The target is a DUF5071 domain-containing protein from Paenibacillus.

Target sequence: MIEDERLEQIIRSKNYIEHVPELLEGIRDLNWPNASRIVDFLKPRAREVYPFVKNVLSTNDESWIYWVLSELVSSWPNEIVKFLEEDLIVLAENLDIFVETDLLSIEILLNNNLISHQYTRELLENKEAYIKGEIGNFQPELIDEFIELENIRIEILLTDVSQIVDYVKENSKKLHIKDKYEALHRFLKSVQDILMKLDK

Starting binder: MEDLFDRLLEIFRKTGDPEVMKELVDVAVRILGDDLTEEQIERLRRELYEIYKENPDDEDKKRFLKFAYKFLYRWRRRR

The two are predicted to dock like this:
Amino acid sequence: MIEDERLEQIIRSKNYIEHVPELLEGIRDLNWPNASRIVDFLKPRAREVYPFVKNVLSTNDESWIYWVLSELVSSWPNEIVKFLEEDLIVLAENLDIFVETDLLSIEILLNNNLISHQYTRELLENKEAYIKGEIGNFQPELIDEFIELENIRIEILLTDVSQIVDYVKENSKKLHIKDKYEALHRFLKSVQDILMKLDK
Amino acid sequence: MEDLFDRLLEIFRKTGDPEVMKELVDVAVRILGDDLTEEQIERLRRELYEIYKENPDDEDKKRFLKFAYKFLYRWRRRR
């Protein structure tokens, strides 16, 4: 993260370009102090910033990639986004169930006419088939247990919220498995939403 | 609904257990979700940052924070 005085020094500097990597480090998490100010500073400076953004897109930090895509690249002119096409295609072709950087990359490519509707459909249908297969590996009995856990959680919320502490402690392992099951369903819905937009 | 969010946030502040914190964020986002105000989301975001700030080397809390940020970001995106 970046402190107030350091950020002011960089913003006022005529040599701010030397510090763009440091600024990008400050938005690894948009919840950090000054992260939104850094975004506001970088966003209108696409031509100077995009080469450093390419470096971020090639990392393994999905959250950092997501913030950079959503807050910077998605707002940039088509001619600048074109320089990132290859990086965006690589992300789109990967699978990111939890953060969905692949799906965000697809949307950016679509919005800039850098990917065909036909190829986009092929990518999304492959992801959909894979996710449906993963969901199908869960046994009905285990899914029933997830439903029962959710019913218990709702009853706790309706009666005595403090019981949530013991509920979590008693069911921790199964709750982790339930989280994965639910993430698969959320990803599937996200894929299907994009497919529906393509048909319009 | 405001009372439930305030109760959840109170438990969040007191628990210290990353598994409980994760569950409370999941309730806030998935059950309360569309009923949360921007102010309530901002309050939750600040609590998450305080955990990061106080525990920079705690791997369990880092994993929890990554999960929570993903949820809060997806909530903003849908709005």

All structures here are computed rather than measured, as is every judgment that a change strengthens, weakens or preserves binding.

Annotation for R7E/E23K/R77Q: predicted to be strongly affinity-reducing. In the starting binder, Glu23 forms a salt bridge with target Arg153, Arg77 pairs with target Glu107, and Arg7 only grazes the surface. The variant has no reliable pose, so its contacts are unknown. Losing both salt bridges and putting a positive charge near target Arg153 could explain the drop. The starting binder remains the parent.

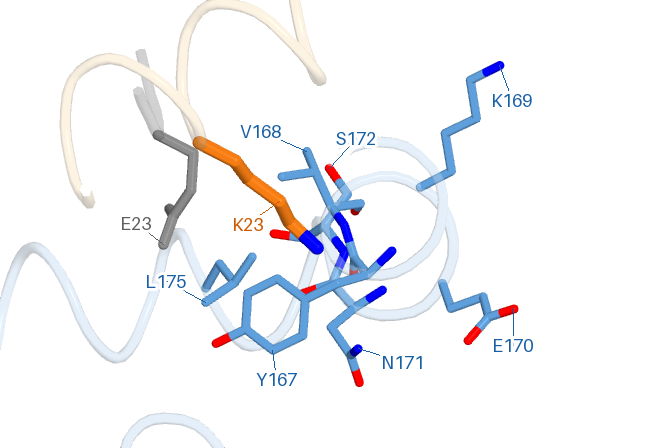
E23K, with the variant laid onto the parent's pose, showing the old side chain in gray, the new one in orange and target residues including Val168, Ser172 and Leu175 in blue. The close-ups each come from a single predicted structure, whose polar contacts are dashed; the text follows the consensus of the predictions, so the two can differ.

One would expect L8S/I31W to bind much more weakly than the parent. Binder Leu8, in helix 1, rests on target Val161, and binder Ile31, in helix 2, on target Leu157. Again the complex cannot be modelled with confidence. Serine may offer too little nonpolar surface, or tryptophan too much bulk, and neither is kept.

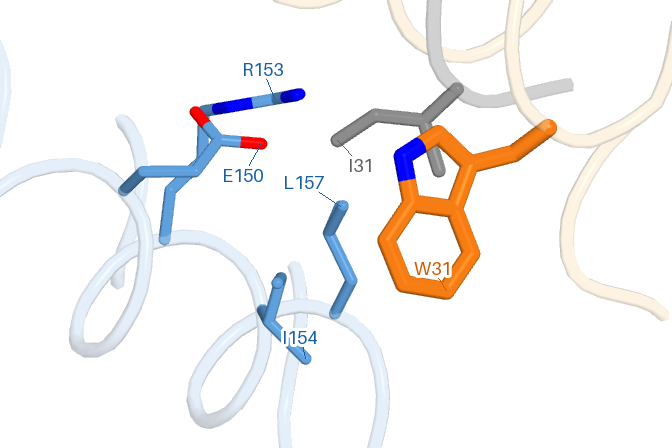
I31W beside target Glu150, Arg153, Ile154 and Leu157.

Our calculations indicate that K22Y/R30K/Y49F favors complex formation. Binder position 22 trades a salt bridge with target Asp179 for a hydrogen bond and packing against the same residue. Binder Lys30 keeps arginine's salt bridge to target Glu182 but is no longer close to target Arg153, Lys178 and Arg186, which plausibly eases repulsion. Binder Phe49 covers target Met1, Trp32 and Pro33 just as tyrosine does. The three share the credit, and this design becomes the parent.

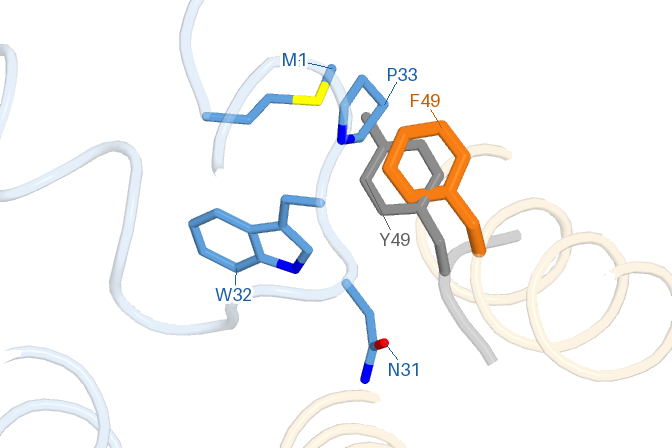
Y49F with target Met1, Asn31, Trp32 and Pro33.

I11V/Y69H, when placed in the parent, shifts predicted binding unfavorably. The shorter binder Val11 still touches target Val161 but exchanges target Ile164 for Ser162. In helix 4, His69 gives up tyrosine's packing on target Asp29 and Asn31 and only brushes target Trp67. Binder Leu4 and Ile31 also lose their hydrophobic contacts, suggesting a looser fit overall. The parent stays.

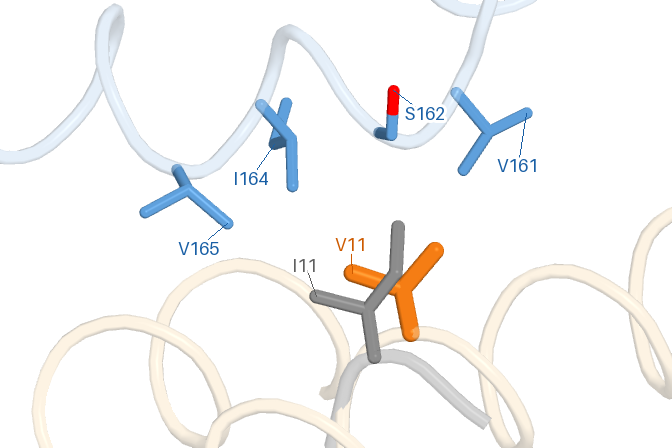
I11V among target Val161, Ser162, Ile164 and Val165.

E23N/V27L/D60E: a much worse binder, by prediction. Binder Asn23 reduces the salt bridge with target Arg153 to a hydrogen bond and no longer reaches target Ile164. Binder Leu27, though larger than valine, loses target Leu157, and position 60 makes no lasting contact in either form. Binder Lys30 also comes near target Arg153 and Lys178. Helix 2 probably sits less well, and the design is dropped.

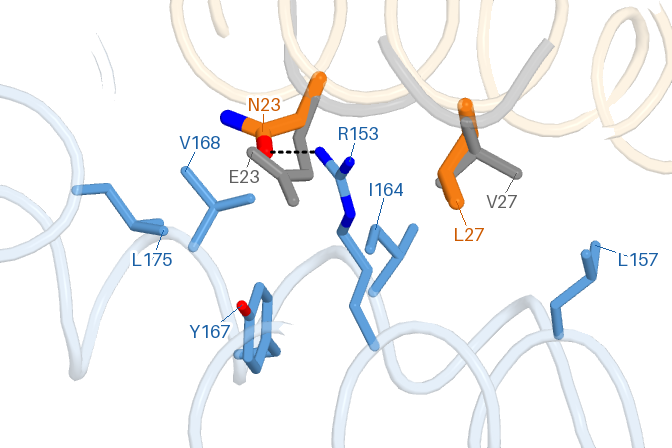
E23N and V27L with target Arg153, Leu157, Ile164 and Val168.

Annotation for V20M/D26N/R74Y: a large predicted loss of affinity. Binder Met20 keeps valine's contacts with target Val165 and Val168 and adds target Lys169. The other substitutions each remove a salt bridge, binder Asp26 to target Arg153 and binder Arg74 to target Glu100. Both also remove like-charge neighbors, but that relief and the extra packing apparently fail to compensate. The parent is unchanged.

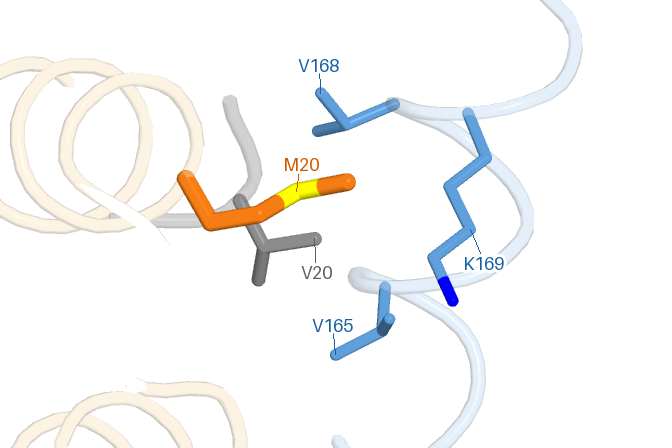
V20M against target Val165, Val168 and Lys169.

The V27L/Y69H variant is expected to bind far more weakly than the parent. Locally it looks attractive: binder Leu27 adds target Ile164 to valine's contacts, and binder His69 hydrogen-bonds to target Asp29 and Asn31. Binder Lys30 again approaches target Arg153, but the contacts do not explain so large a loss. Neither substitution is carried forward.

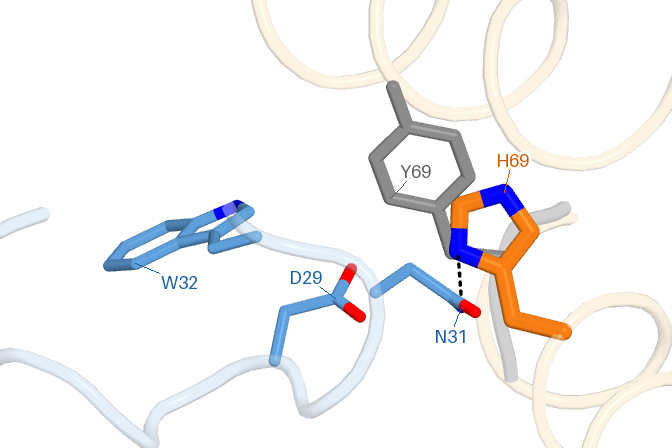
Y69H near target Asp29, Asn31 and Trp32.

Calculations indicate that I11V/E23N/R63E disfavors complex formation. Binder Val11 and Asn23 behave as before, both letting go of target Ile164, and the salt bridge from position 23 to target Arg153 becomes a hydrogen bond. Binder position 63 has no steady partner with either charge. Thinner hydrophobic coverage is a plausible cause, despite new packing of binder Glu19 on target Val168 and Ser172. The parent stays.

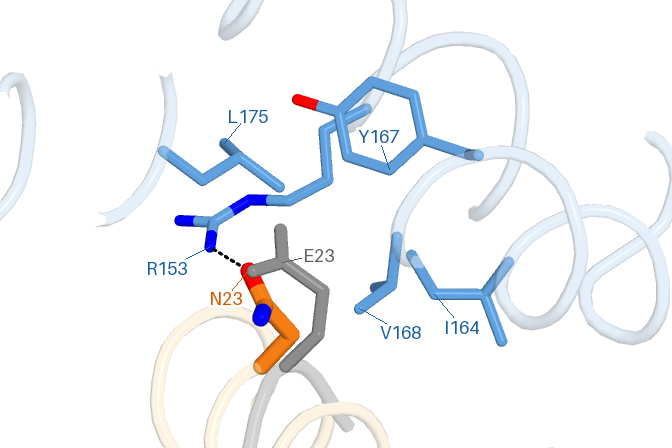
E23N with target Arg153, Ile164, Val168 and Leu175.

Placed in the parent, E47A/Y69H/K70L shifts computed binding favorably. Binder Lys70 packs only on target Val99, whereas Leu70 also lies against target Ser63, Tyr66 and Trp67, a largely nonpolar site that should suit leucine better than a charged group. Binder His69 hydrogen-bonds to target Asp29 and packs on target Leu30, Asn31 and Trp67. Position 47 stays out of contact. Leu70 is the likeliest contributor, although it is not tested alone. This design becomes the parent.

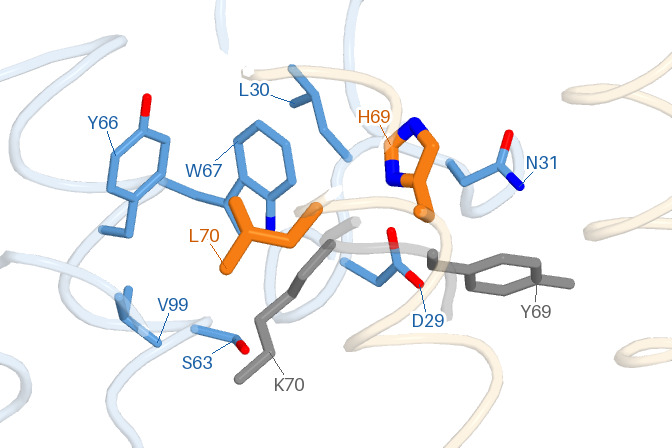
K70L and Y69H with target Asp29, Asn31, Tyr66, Trp67 and Val99.

R7E/K66R: no appreciable change in predicted binding. Binder Glu7 packs on target Val161, which arginine only skims. Binder Arg66 keeps lysine's salt bridge to target Asp61 and adds a hydrogen bond to the backbone of target Arg28, but it also approaches that residue's positive charge. Gain and cost may cancel, and the parent is retained.

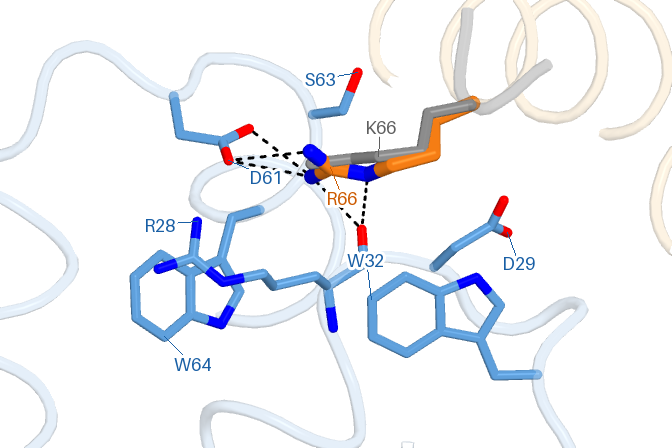
K66R with target Arg28, Asp29, Trp32 and Asp61.

Annotation for F49Y/H69Y: affinity-neutral in the model. Both binder positions revert to their starting residues. Tyr49 covers the same target Met1, Trp32 and Pro33 as phenylalanine, and Tyr69 keeps the packing on target Leu30, Asn31 and Trp67 without the hydrogen bond to target Asp29. This suggests that the earlier gains owe little to Phe49 or His69, though both remain in the parent.

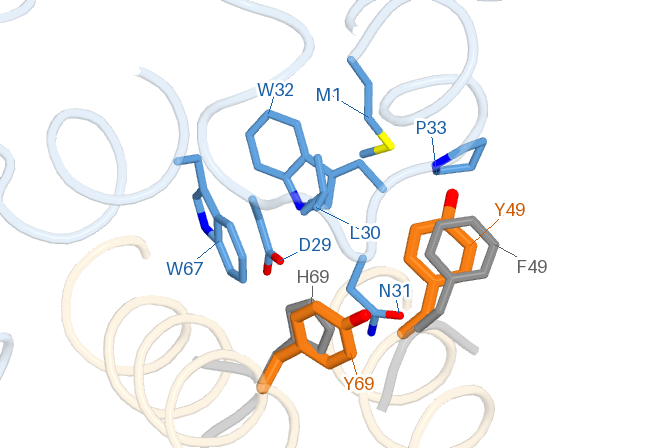
H69Y and F49Y with target Met1, Asn31, Trp32, Pro33 and Trp67.

One would expect Y52E/H69Y to bind about as tightly as the parent. Binder Glu52 loses tyrosine's contact with target Met1 and sits near the like charge of target Asp29, but it still packs on target Trp32 and gains a hydrogen bond to it, perhaps an even trade. Binder Tyr69 again gives up the hydrogen bond to target Asp29 with no evident penalty. The parent stays.

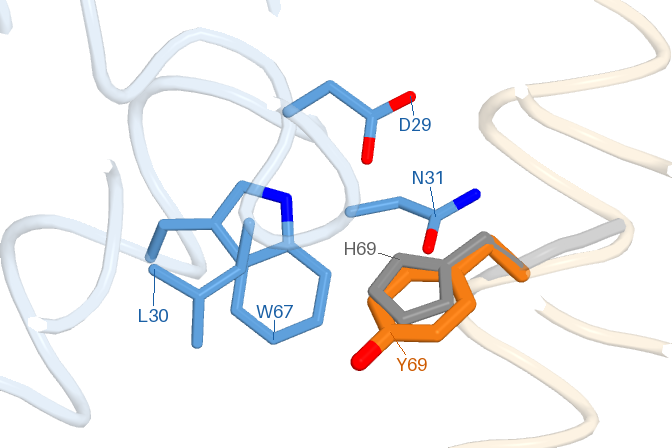
H69Y with target Asp29, Leu30, Asn31 and Trp67.

Our calculations indicate that R7L/E23Q/V27F works against complex formation. Binder Leu7 makes no sustained contact. Binder Gln23 replaces the salt bridge to target Arg153 with hydrogen bonding and exchanges target Ile164 for Leu175. Binder Phe27 keeps target Leu157 but loses target Arg153, while binder Leu4 and Ile31 come away from the surface. The bulky ring may disturb the seating of helix 2. The design is dropped.

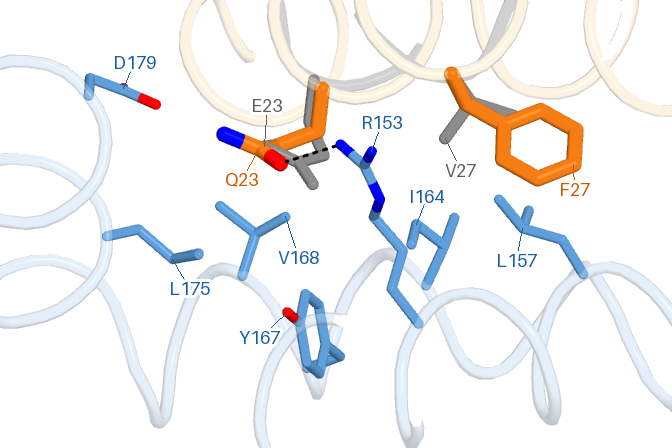
E23Q and V27F with target Arg153, Leu157, Val168 and Leu175.

R7Q/F49L, introduced into the parent, leaves predicted binding about where it was. Binder Gln7 settles against target Val161. Binder Leu49 keeps target Trp32 and Pro33 and swaps target Met1 for Asn31, so this patch appears to accept an aliphatic side chain as readily as a ring. The parent is kept.

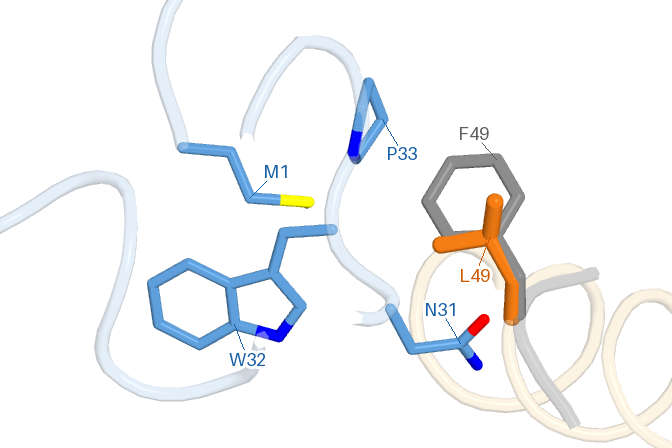
F49L with target Met1, Asn31, Trp32 and Pro33.

E23W/K66R: predicted to be a better binder. Binder Trp23 gives up the salt bridge to target Arg153 and the contact with target Ile164, and spreads its indole over target Val168, Leu175, His176 and Asp179. Binder Phe12 now packs on target Ile164 and Val168. Binder Arg66 repeats its earlier contacts and adds target Trp32. Since K66R is neutral alongside R7E, the broad packing of tryptophan is the more probable source of the gain. It also shows that the salt bridge at position 23 can be replaced. This design becomes the parent.

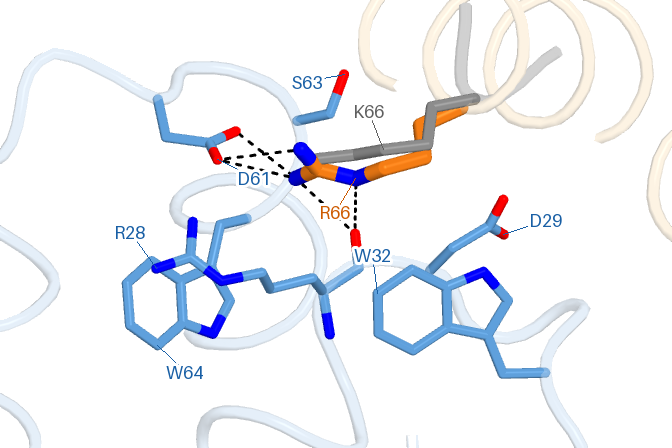
K66R with target Arg28, Asp29, Trp32 and Asp61.

Annotation for L4D/V27L/D60E: predicted to be affinity-reducing. Binder Leu4 packs on target Val161, whereas Asp4 lies against target Leu157, a poor setting for a carboxylate. Binder Leu27 adds target Leu157 and Ile164, but binder Phe12 loses target Ile164 and Val168, and binder Thr15 loses target Val165. Position 60 again has no stable contact. Helix 1 may be displaced, and the parent stands.

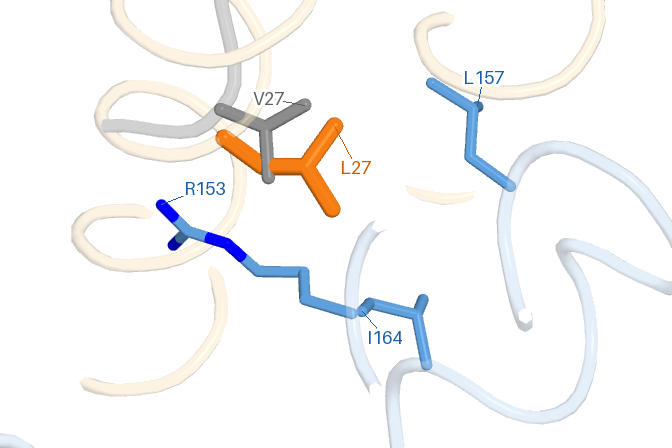
V27L with target Arg153, Leu157 and Ile164.

The best design overall is therefore the one made by E23W/K66R. It carries K22Y/E23W/R30K/E47A/Y49F/K66R/Y69H/K70L, has a confidently modelled interface and is predicted to bind far better than the starting binder.

Final binder: MEDLFDRLLEIFRKTGDPEVMYWLVDVAVKILGDDLTEEQIERLRRALFEIYKENPDDEDKKRFLRFAHLFLYRWRRRR

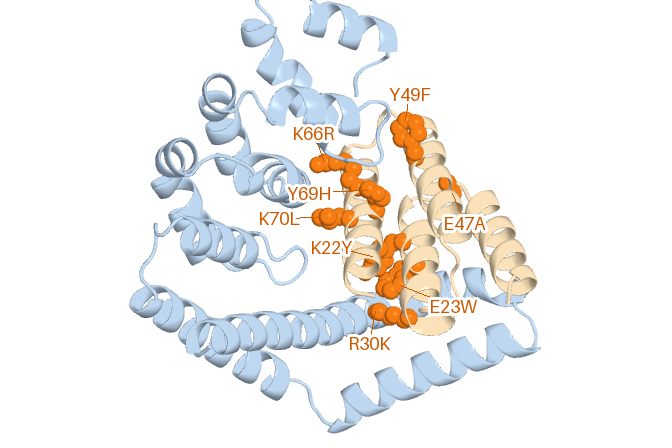
The whole final complex, with the target in pale blue, the binder in pale orange and the side chains that differ from the start as orange spheres.

The predictions favor hydrophobic coverage of two regions of this target. The first is the helical face running from target Leu157 through Val161, Ile164, Val165 and Val168 to Leu175. The binder covers it with Leu4, Leu8, Ile11, Phe12, Val20 and Ile31, plus a large aromatic side chain at position 23. Beside it, binder Asp26 pairs with target Arg153, and binder Lys30 with target Asp179 and Glu182.

The second region comprises target Tyr66, Trp67 and Val99, where leucine is favored at binder position 70, and the nearby loop around target Trp32. There, binder position 49 accepts phenylalanine, tyrosine or leucine, and position 69 accepts histidine or tyrosine once Leu70 is present. Positive side chains at binder positions 66 and 74 pair with target Asp61 and Glu100.

The predictions argue against polar residues at binder positions 4 and 8, a shorter side chain at 11, lysine or an amide at 23, enlargement at 27 or 31, and removing the charges at 26 and 74 together. Each of these is seen only in combination with other substitutions, so no single one is shown to be the cause. Extra local contacts are not enough either, since Leu27 can add them in designs whose predicted binding still falls.